Student: The target is a nucleotide pyrophosphohydrolase from a Candidatus Pacearchaeota archaeon, with this sequence: MDEMKIEEAQDKVDDLINHYGGYWEPLSMLARLVEEVGELSRAMNIKHGGKKAKFEGDGRDVEKELSDIIFTILAIANKEGIDLGKEFEEKILLDYEKCKGVYDNDEKKIKCTNEEF

The starting binder is this nanobody: QVQLVESGGGLVQAGGSLRLSCAASGLTFRARALGWFRQAPGKEREFVAAITRSGTTEYADSVKGRFTISRDNSKNTQYLQMNSLKPEDTAVYYCAAQSGSGGLLPENFAYWGQGTQVTVSS

Structure prediction before any mutation:
């Protein structure tokens, strides 16, 4: 399978949603995203020993839960008319600028001028 | 300021062709579903064609097979190629864009052009 860019993923999600009757209301999609984050939390707890599975197949694996989250994020971006690839690229650039620091002779590295990411 | 500007309208004989263009400023088409609507005097505005962000198209039955909607995201422009024109195609044609992705009803389109007249003589 070929590498998928964010822009292409948004297109594929748009095609799928339109095929199955269109987008939900924005707040309904947000509620779905919160639900999917909860599913991921459960999967992570089971995988890393913080919670035992109740039965075989209880809780989906982490990779499937992450895929569901990304799908929902892409759907929200589509509904809102957001070019997520452009926005994420800008975020990465901005975060590098926050860490564009002055060389620190004591630590022999460039230090961020801002402790937040 | 968002502006959608149509061009390419005019007078044409029945059976002829026209290509409408719509360029946007203050707004990027790429992330949005786009469409064309038309309104004849004394009638309600009606759906003509739409194209999703991925390029999937939908047409009113009255224009299917004769009209082709397309988009050129690099030029921030959409087009309506109108072939085999009939007198009943005479209307003001409106370029439209949604805020994102949604259905085909006029209320789902947030941005509208001023319209361009298309007149098809018999």
């Amino acid at each position: 399978m070929d590498e998928m860019k964010i822009e292409e993923a948004q297109d594929k999600v748009d095609d799928l949603i339109n095929h199955y009757g269109g987008y939900w209301e924005p707040l309904s999609m947000l509620a779905r995203l919160v639900e999917e984050v909860g599913e991921l939390s459960r999967a992570m707890n089971i995988k890393h020993g913080g919670k035992k599975a109740k039965f075989e197949g209880d809780g989906r694996d982490v990779e499937k839960e992450l895929s569901d989250i990304i799908f929902t994020i892409l759907a929200i971006a589509n509904k809102e008319g957001i070019d997520l690839g452009k926005e994420f690229e800008e975020k990465i650039l901005l975060d590098y600028e926050k860490c564009k620091g002055v060389y620190d002779n004591d630590e022999k590295k460039i230090k961020c001028t801002n402790e937040e990411f | 300021q968002v502006q959608l500007v149509e061009s390419g309208g005019g007078l044409v004989q029945a059976g002829g062709s026209l290509r409408l263009s719509c360029a946007a400023s203050g707004l990027t088409f790429r992330a949005r579903a786009l469409g064309w609507f038309r309104q004849a005097p004394g009638k309600e505005r009606e759906f003509v064609a739409a194209i999703t962000r991925s390029g999937t198209t939908e047409y009113a039955d009255s224009v299917k097979g004769r009209f082709t909607i397309s988009r050129d995201n690099s030029k921030n422009t959409q087009y309506l190629q109108m072939n085999s024109l009939k007198p009943e195609d005479t209307a003001v044609y409106y370029c439209a864009a949604q805020s994102g992705s949604g259905g085909l009803l006029p209320e789902n389109f947030a941005y509208w052009g001023q319209g361009t007249q298309v007149t098809v003589s018999s």

How does it sit on the target?

Tutor: Its loops meet an acidic, largely helical patch. In CDR1, Arg30 forms salt bridges with target Glu7 and Asp11, and Ala31 rests on target Gly81. Arg53, Ser54 and Thr56 of CDR2 lie along the target helix from Gln10 to Asp15, while Ser101 of CDR3 reaches target Asp14, Tyr23 and Asn78. Numbering is sequential along each chain, not an antibody scheme. All structures and outcomes here are computed predictions rather than measurements, and real binding may differ.

Student: The first candidate combines Arg30Lys and Ser101Asp. Arg30 pairs with those target acids, and Ser101 hydrogen-bonds to target Asp14. Is the nanobody predicted to bind less effectively?

Tutor: Yes, far less, so the starting design remains the current lead. No reliable binding arrangement emerges. Asp101 would plausibly repel target Asp14, and lysine may not reproduce arginine's reach, but the effects cannot be separated.

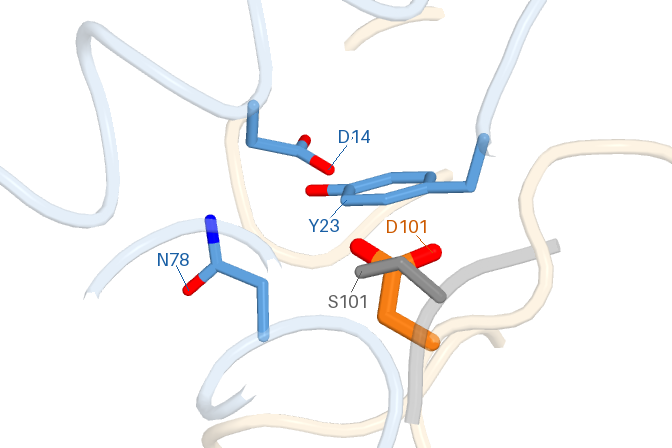
Ser101Asp is shown with target Asp14, Tyr23 and Asn78, with the old side chain gray, the new one orange and target residues blue. Throughout, dashed lines are the polar contacts of just the one model drawn; some don't hold up in repeat predictions, and the text doesn't count them.

Student: Next come Ser54Asn and Ser99Arg. Ser54 lies against target Asp11 and hydrogen-bonds to Asp15, while Ser99 in CDR3 grazes target Glu80 and Gly81. Is predicted binding preserved, improved or reduced?

Tutor: Greatly reduced, and both are dropped. The nanobody's placement becomes uncertain, so crowding by the larger side chains is only a guess. Adding positive charge near an acidic surface is evidently no guarantee of a gain.

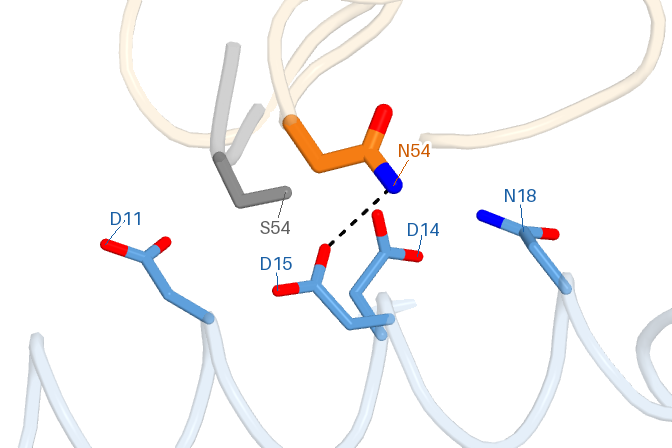
Ser54Asn is shown with target Asp11, Asp14, Asp15 and Asn18.

Student: Thr56 hydrogen-bonds to target Asp15, and Gly100 in CDR3 skims the target from Asn78 to Gly81. In brief, what is expected of Thr56Ile with Gly100Leu?

Tutor: A steep decline, with no dependable fit, so neither stays. Isoleucine lacks threonine's hydrogen-bonding hydroxyl, and leucine adds bulk where glycine may let the loop bend close to the target. Either could be responsible.

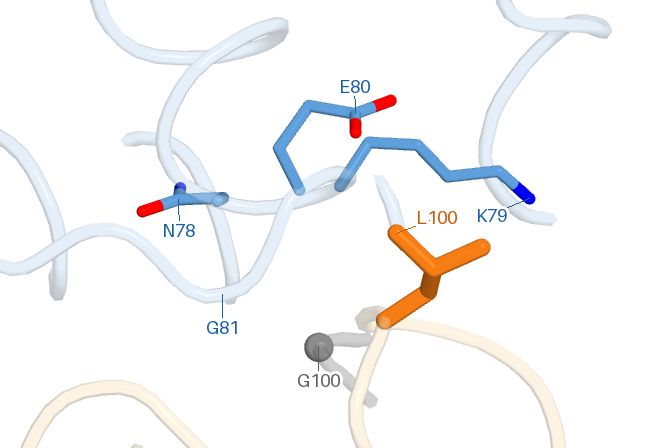
Gly100Leu is shown with target Asn78, Lys79, Glu80 and Gly81.

Student: Ala31Gly removes the methyl group from the residue resting on target Gly81. Does that weaken modelled binding?

Tutor: Yes, and alanine is retained. The complex is too uncertain to read contacts from, but the methyl probably fits snugly against the target backbone, and glycine may also loosen CDR1.

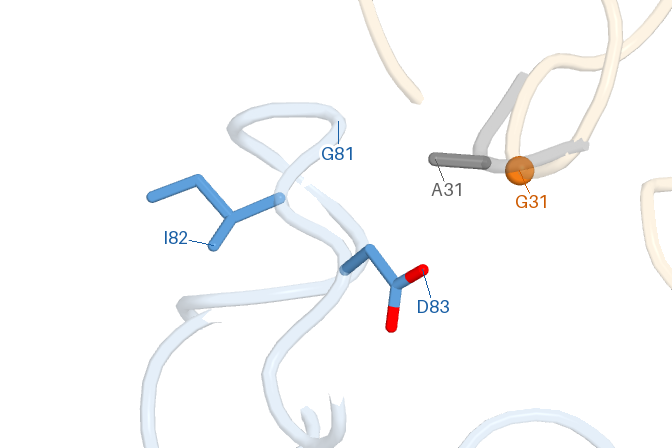
Ala31Gly is shown with target Gly81, Ile82 and Asp83.

Student: Consider Thr52Ser with Ser101Asn. Thr52 in CDR2 only brushes target Asp14, Asp15 and Asn18. Ser101 bonds to target Asp14, touches Tyr23 and makes a backbone hydrogen bond with Asn78. Does predicted binding hold, rise or fall?

Tutor: It rises, making this the current lead. Ser52 and Asn101 both hydrogen-bond to target Asp14, and the backbone of Asn101 pairs with that of target Lys79. Binder Ser54 gains packing and a backbone hydrogen bond with target Asp14, while Arg53 trades its hydrogen bond to target Asn78 for packing. A richer polar network around that aspartate probably helps, though neither substitution can take sole credit.

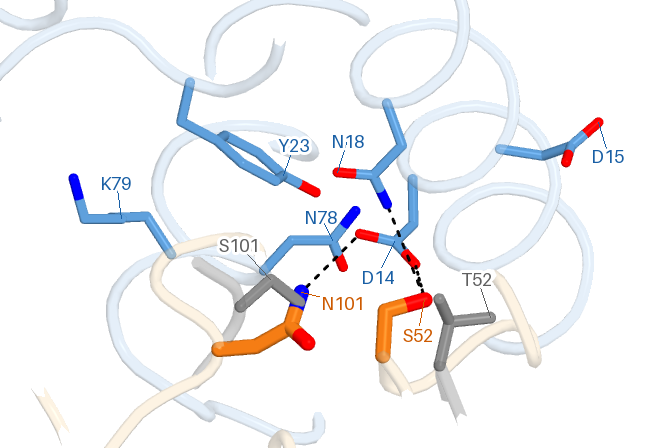
Ser101Asn and Thr52Ser are shown with target Asp14, Asp15, Asn18, Tyr23, Asn78 and Lys79.

Student: Arg30Trp replaces the CDR1 partner of target Glu7 and Asp11. How would you sum up the predicted effect?

Tutor: A large decline, so arginine stays. No convincing complex forms in the prediction. A bulky, neutral ring cannot make salt bridges, which suggests that this acidic spot favors a long, positive side chain.

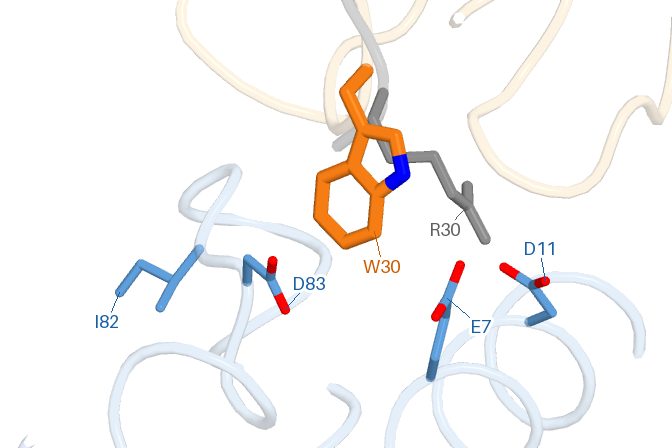
Arg30Trp is shown with target Glu7, Asp11, Ile82 and Asp83.

Student: Binder Arg53 forms a salt bridge with target Asp11 and lies against Gln10, Asp14 and Asn78. Is Arg53Tyr expected to make binding less effective?

Tutor: Yes, much less, and it is discarded. Its position on the target is unresolved. Tyrosine gives up the charge, and its rigid ring probably cannot follow arginine's path between these residues.

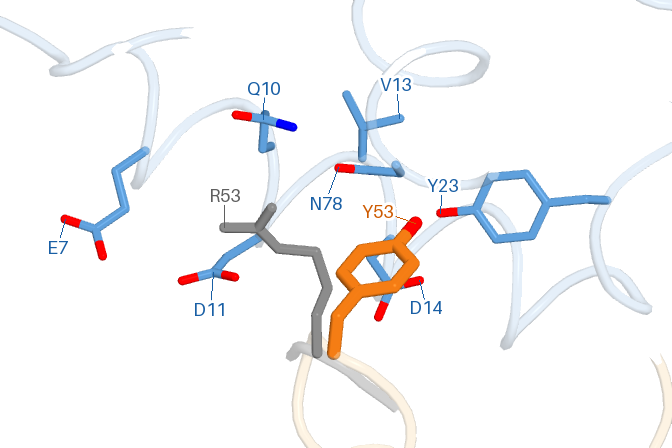
Arg53Tyr is laid onto the earlier design's pose, near target Glu7, Gln10, Asp11, Asp14, Tyr23 and Asn78.

Student: In the current lead, Thr56 rests against target Asn18, and Gly102 in CDR3 just reaches target Lys79. With Thr56Tyr and Gly102Asn, is computed binding preserved, improved or reduced?

Tutor: Improved, and both are carried forward. Tyr56 covers target Asn18 and His19, while Asn102 lies against target Lys79 and hydrogen-bonds to it. The ring likely buries more of the helix surface and the amide adds a polar contact, but their separate shares are unknown.

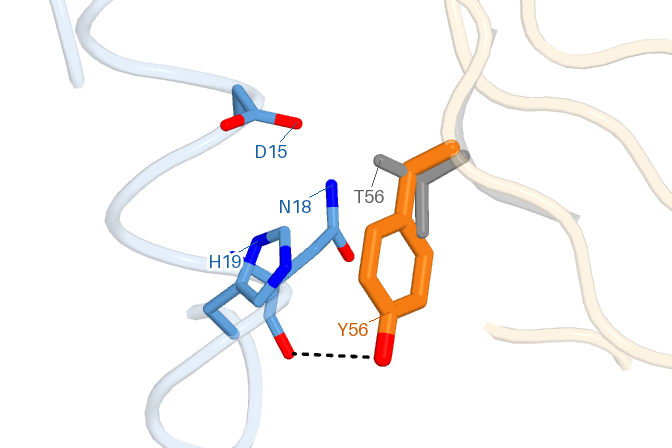
Thr56Tyr is shown with target Asp15, Asn18 and His19.

Student: Asn101 bonds to target Asp14 and the Lys79 backbone, and Asn102 also holds that lysine. What is the short prediction for Asn101His with Asn102Tyr?

Tutor: A sharp decline, so both asparagines remain. There is no trustworthy arrangement to inspect. Neighboring rings may be too bulky for a stretch where compact amides make close hydrogen bonds.

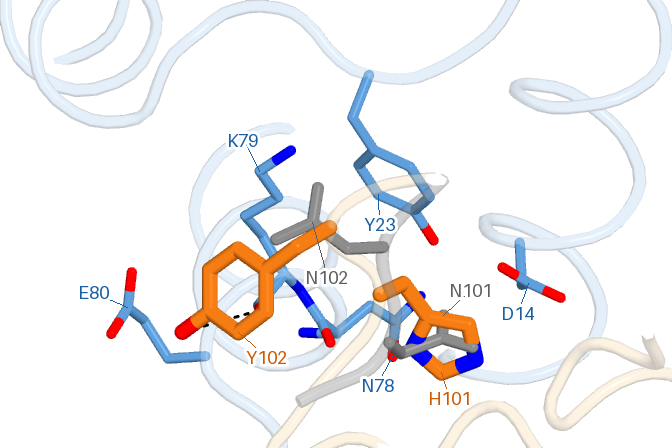
Asn101His and Asn102Tyr are shown with target Asp14, Tyr23, Asn78, Lys79 and Glu80.

Student: Arg53His changes the residue bridging to target Asp11, and Gly100Phe changes one lightly touching target Lys79, Glu80 and Gly81. Does the pair impair predicted binding?

Tutor: Yes, severely, and neither is kept. The nanobody has no clear placement. Histidine is shorter than arginine and mostly neutral, so it probably loses the salt bridge, while phenylalanine may crowd the target near CDR3.

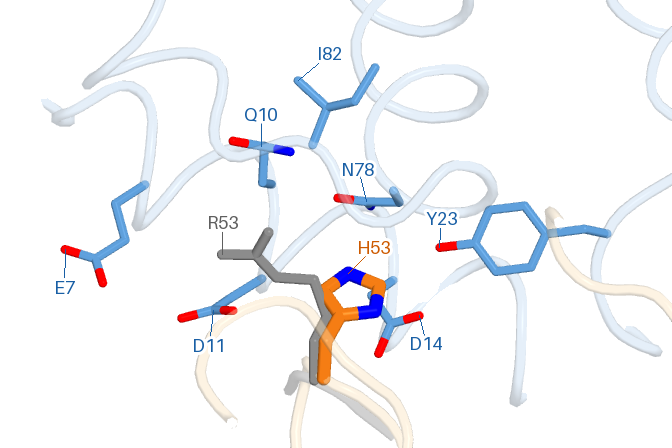
Arg53His is laid onto the earlier design's pose, near target Glu7, Gln10, Asp11, Asp14, Tyr23 and Asn78.

Student: Ser52 and Asn101 both hydrogen-bond to target Asp14. After Ser52Thr and Asn101Tyr, is expected binding the same, stronger or weaker?

Tutor: Far weaker, with no well-defined complex, and the current lead stands. The starting design accommodates Thr52, so suspicion falls more on Tyr101, whose ring may not fit beside target Asp14. This pair does not isolate it, however.

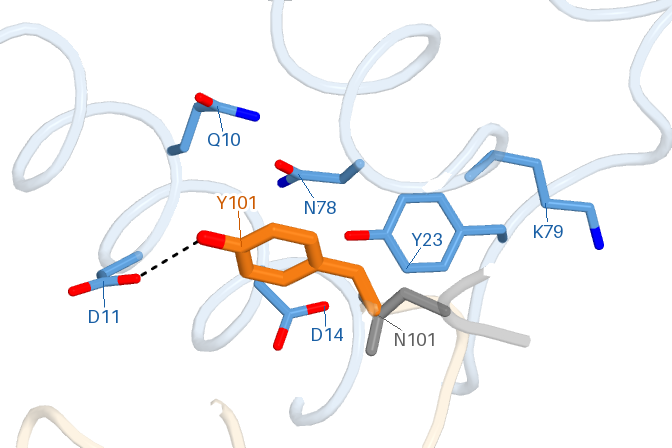
Asn101Tyr is shown with target Gln10, Asp11, Asp14, Tyr23, Asn78 and Lys79.

Student: Gly103 in CDR3 has no consistent contact with the target. What is predicted for Gly103Thr?

Tutor: Improvement. It becomes the current lead. Thr103 settles against target Gly22 and hydrogen-bonds to the backbone of Tyr23. Binder Asn101 also gains a hydrogen bond to target Tyr23, although Asn102 loses its bond to target Lys79. This lone substitution earns the credit, probably because a small polar side chain anchors CDR3 to the target loop.

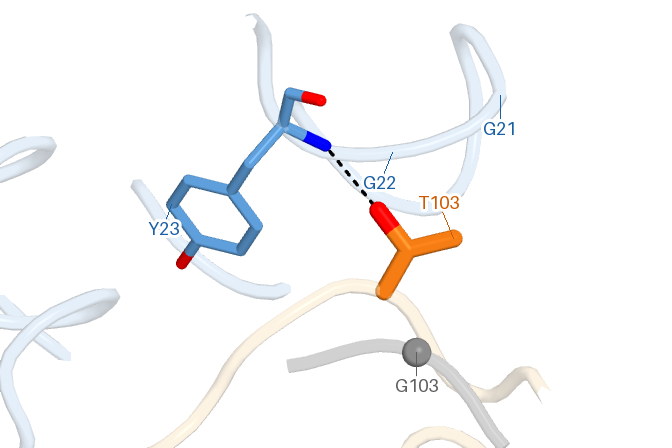
Gly103Thr is shown with target Gly21, Gly22 and Tyr23.

Student: Take Arg53Ser with Asn101Phe. Arg53 pairs with target Asp11, and Asn101 now bonds to target Asp14 and Tyr23, plus the backbone at Asn78 and Lys79. Is this candidate modelled as less effective?

Tutor: Yes, by a wide margin, and it is set aside. No credible fit appears. Serine cannot supply the salt bridge, and phenylalanine cannot supply the amide's hydrogen bonds, so both may undermine the polar center of the interface.

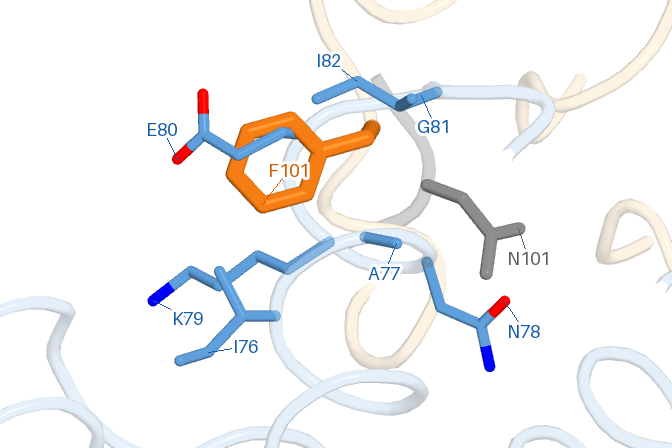
Asn101Phe is laid onto the earlier design's pose, with target residues Ile76 through Ile82.

Student: Ala31Ile enlarges the side chain touching target Gly81. Is predicted binding maintained, improved or reduced?

Tutor: Strongly reduced, so Ala31 stays. The binding geometry is uncertain, but a branched side chain probably lacks room. Since glycine also does worse, a methyl seems about the size this spot accepts.

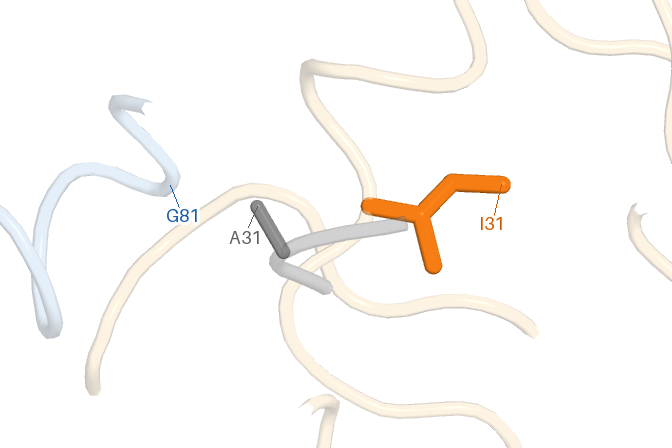
Ala31Ile is laid onto the earlier design's pose, beside target Gly81.

Student: Tyr56 covers target Asn18 and His19, and Gly100 skirts target Asn78 through Gly81. Briefly, what is the computed consequence of Tyr56Trp with Gly100Asn?

Tutor: A decline, and neither is adopted. Trp56 touches the same target residues as tyrosine, and Asn100 now leans on target Glu80, so the contacts do not explain the loss. Giving up glycine's backbone freedom is one possibility.

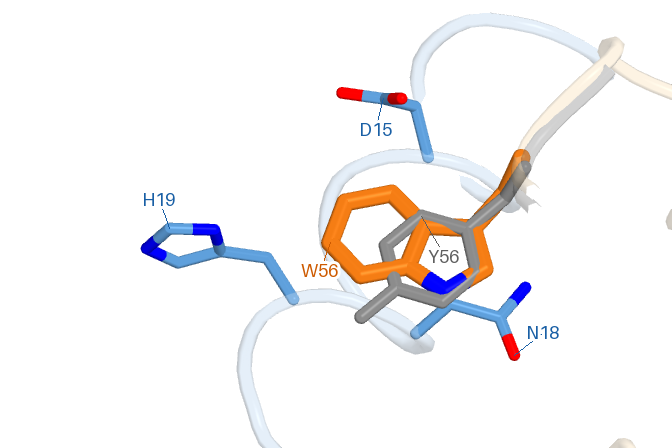
Tyr56Trp is shown with target Asp15, Asn18 and His19.

Student: Leu104 in CDR3 makes only glancing contact with target Asn18. Does Leu104Ile lower predicted binding?

Tutor: Yes, so leucine is kept. Ile104 has no persistent target contact. So small a contact change explains little, though branching next to the backbone might alter the loop's shape.

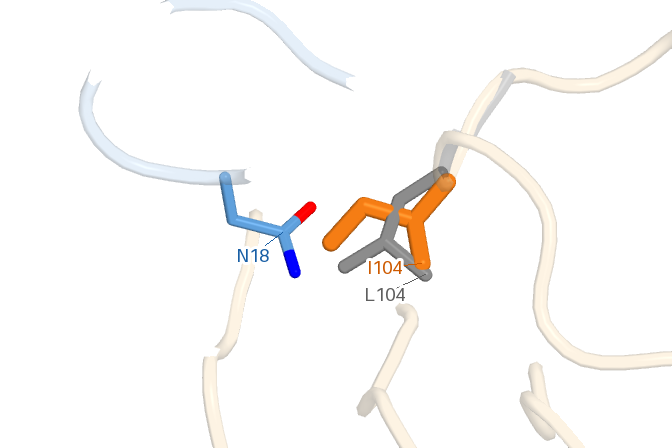
Leu104Ile is shown with target Asn18.

Student: Which design comes out best overall?

Tutor: The one carrying Thr52Ser, Thr56Tyr, Ser101Asn, Gly102Asn and Gly103Thr. It is predicted to bind far better than the start, with moderate confidence in its interface. Its sequence is: QVQLVESGGGLVQAGGSLRLSCAASGLTFRARALGWFRQAPGKEREFVAAISRSGYTEYADSVKGRFTISRDNSKNTQYLQMNSLKPEDTAVYYCAAQSGNNTLLPENFAYWGQGTQVTVSS

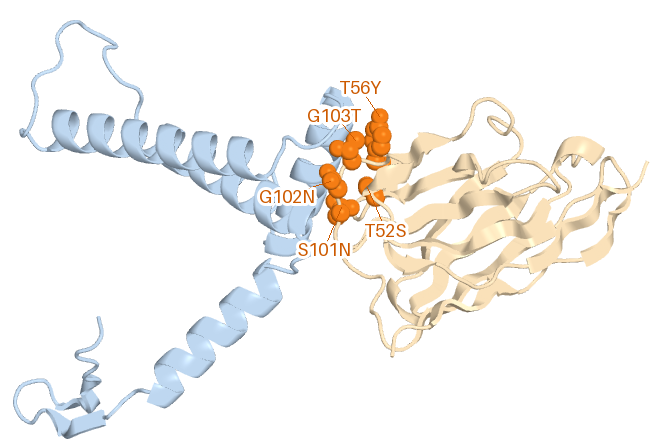
The whole final complex is shown with the target pale blue, the binder pale orange and the side chains that differ from the start as orange spheres.

Student: What does this target want from a binder?

Tutor: The predictions favor arginine at binder positions 30 and 53. In the final design, Arg30 pairs with target Glu7 and Asp83, and Arg53 with target Asp11. They also favor compact hydrogen-bonding residues around target Asp14, supplied by Ser52, Ser54 and Asn101.

Around that center, they favor Ala31 against target Gly81, the Tyr56 ring over target Asn18 and His19, Asn102 beside target Lys79, and Thr103 on the target loop at Gly22 and Tyr23. Binder Gly100 and Leu104 appear best left alone despite their light contacts.

They disfavor swapping either arginine for an aromatic residue, and shrinking or enlarging Ala31. Bulk at binder position 100 and an acid or a ring at 101 also look unfavorable, though that evidence comes only from paired substitutions.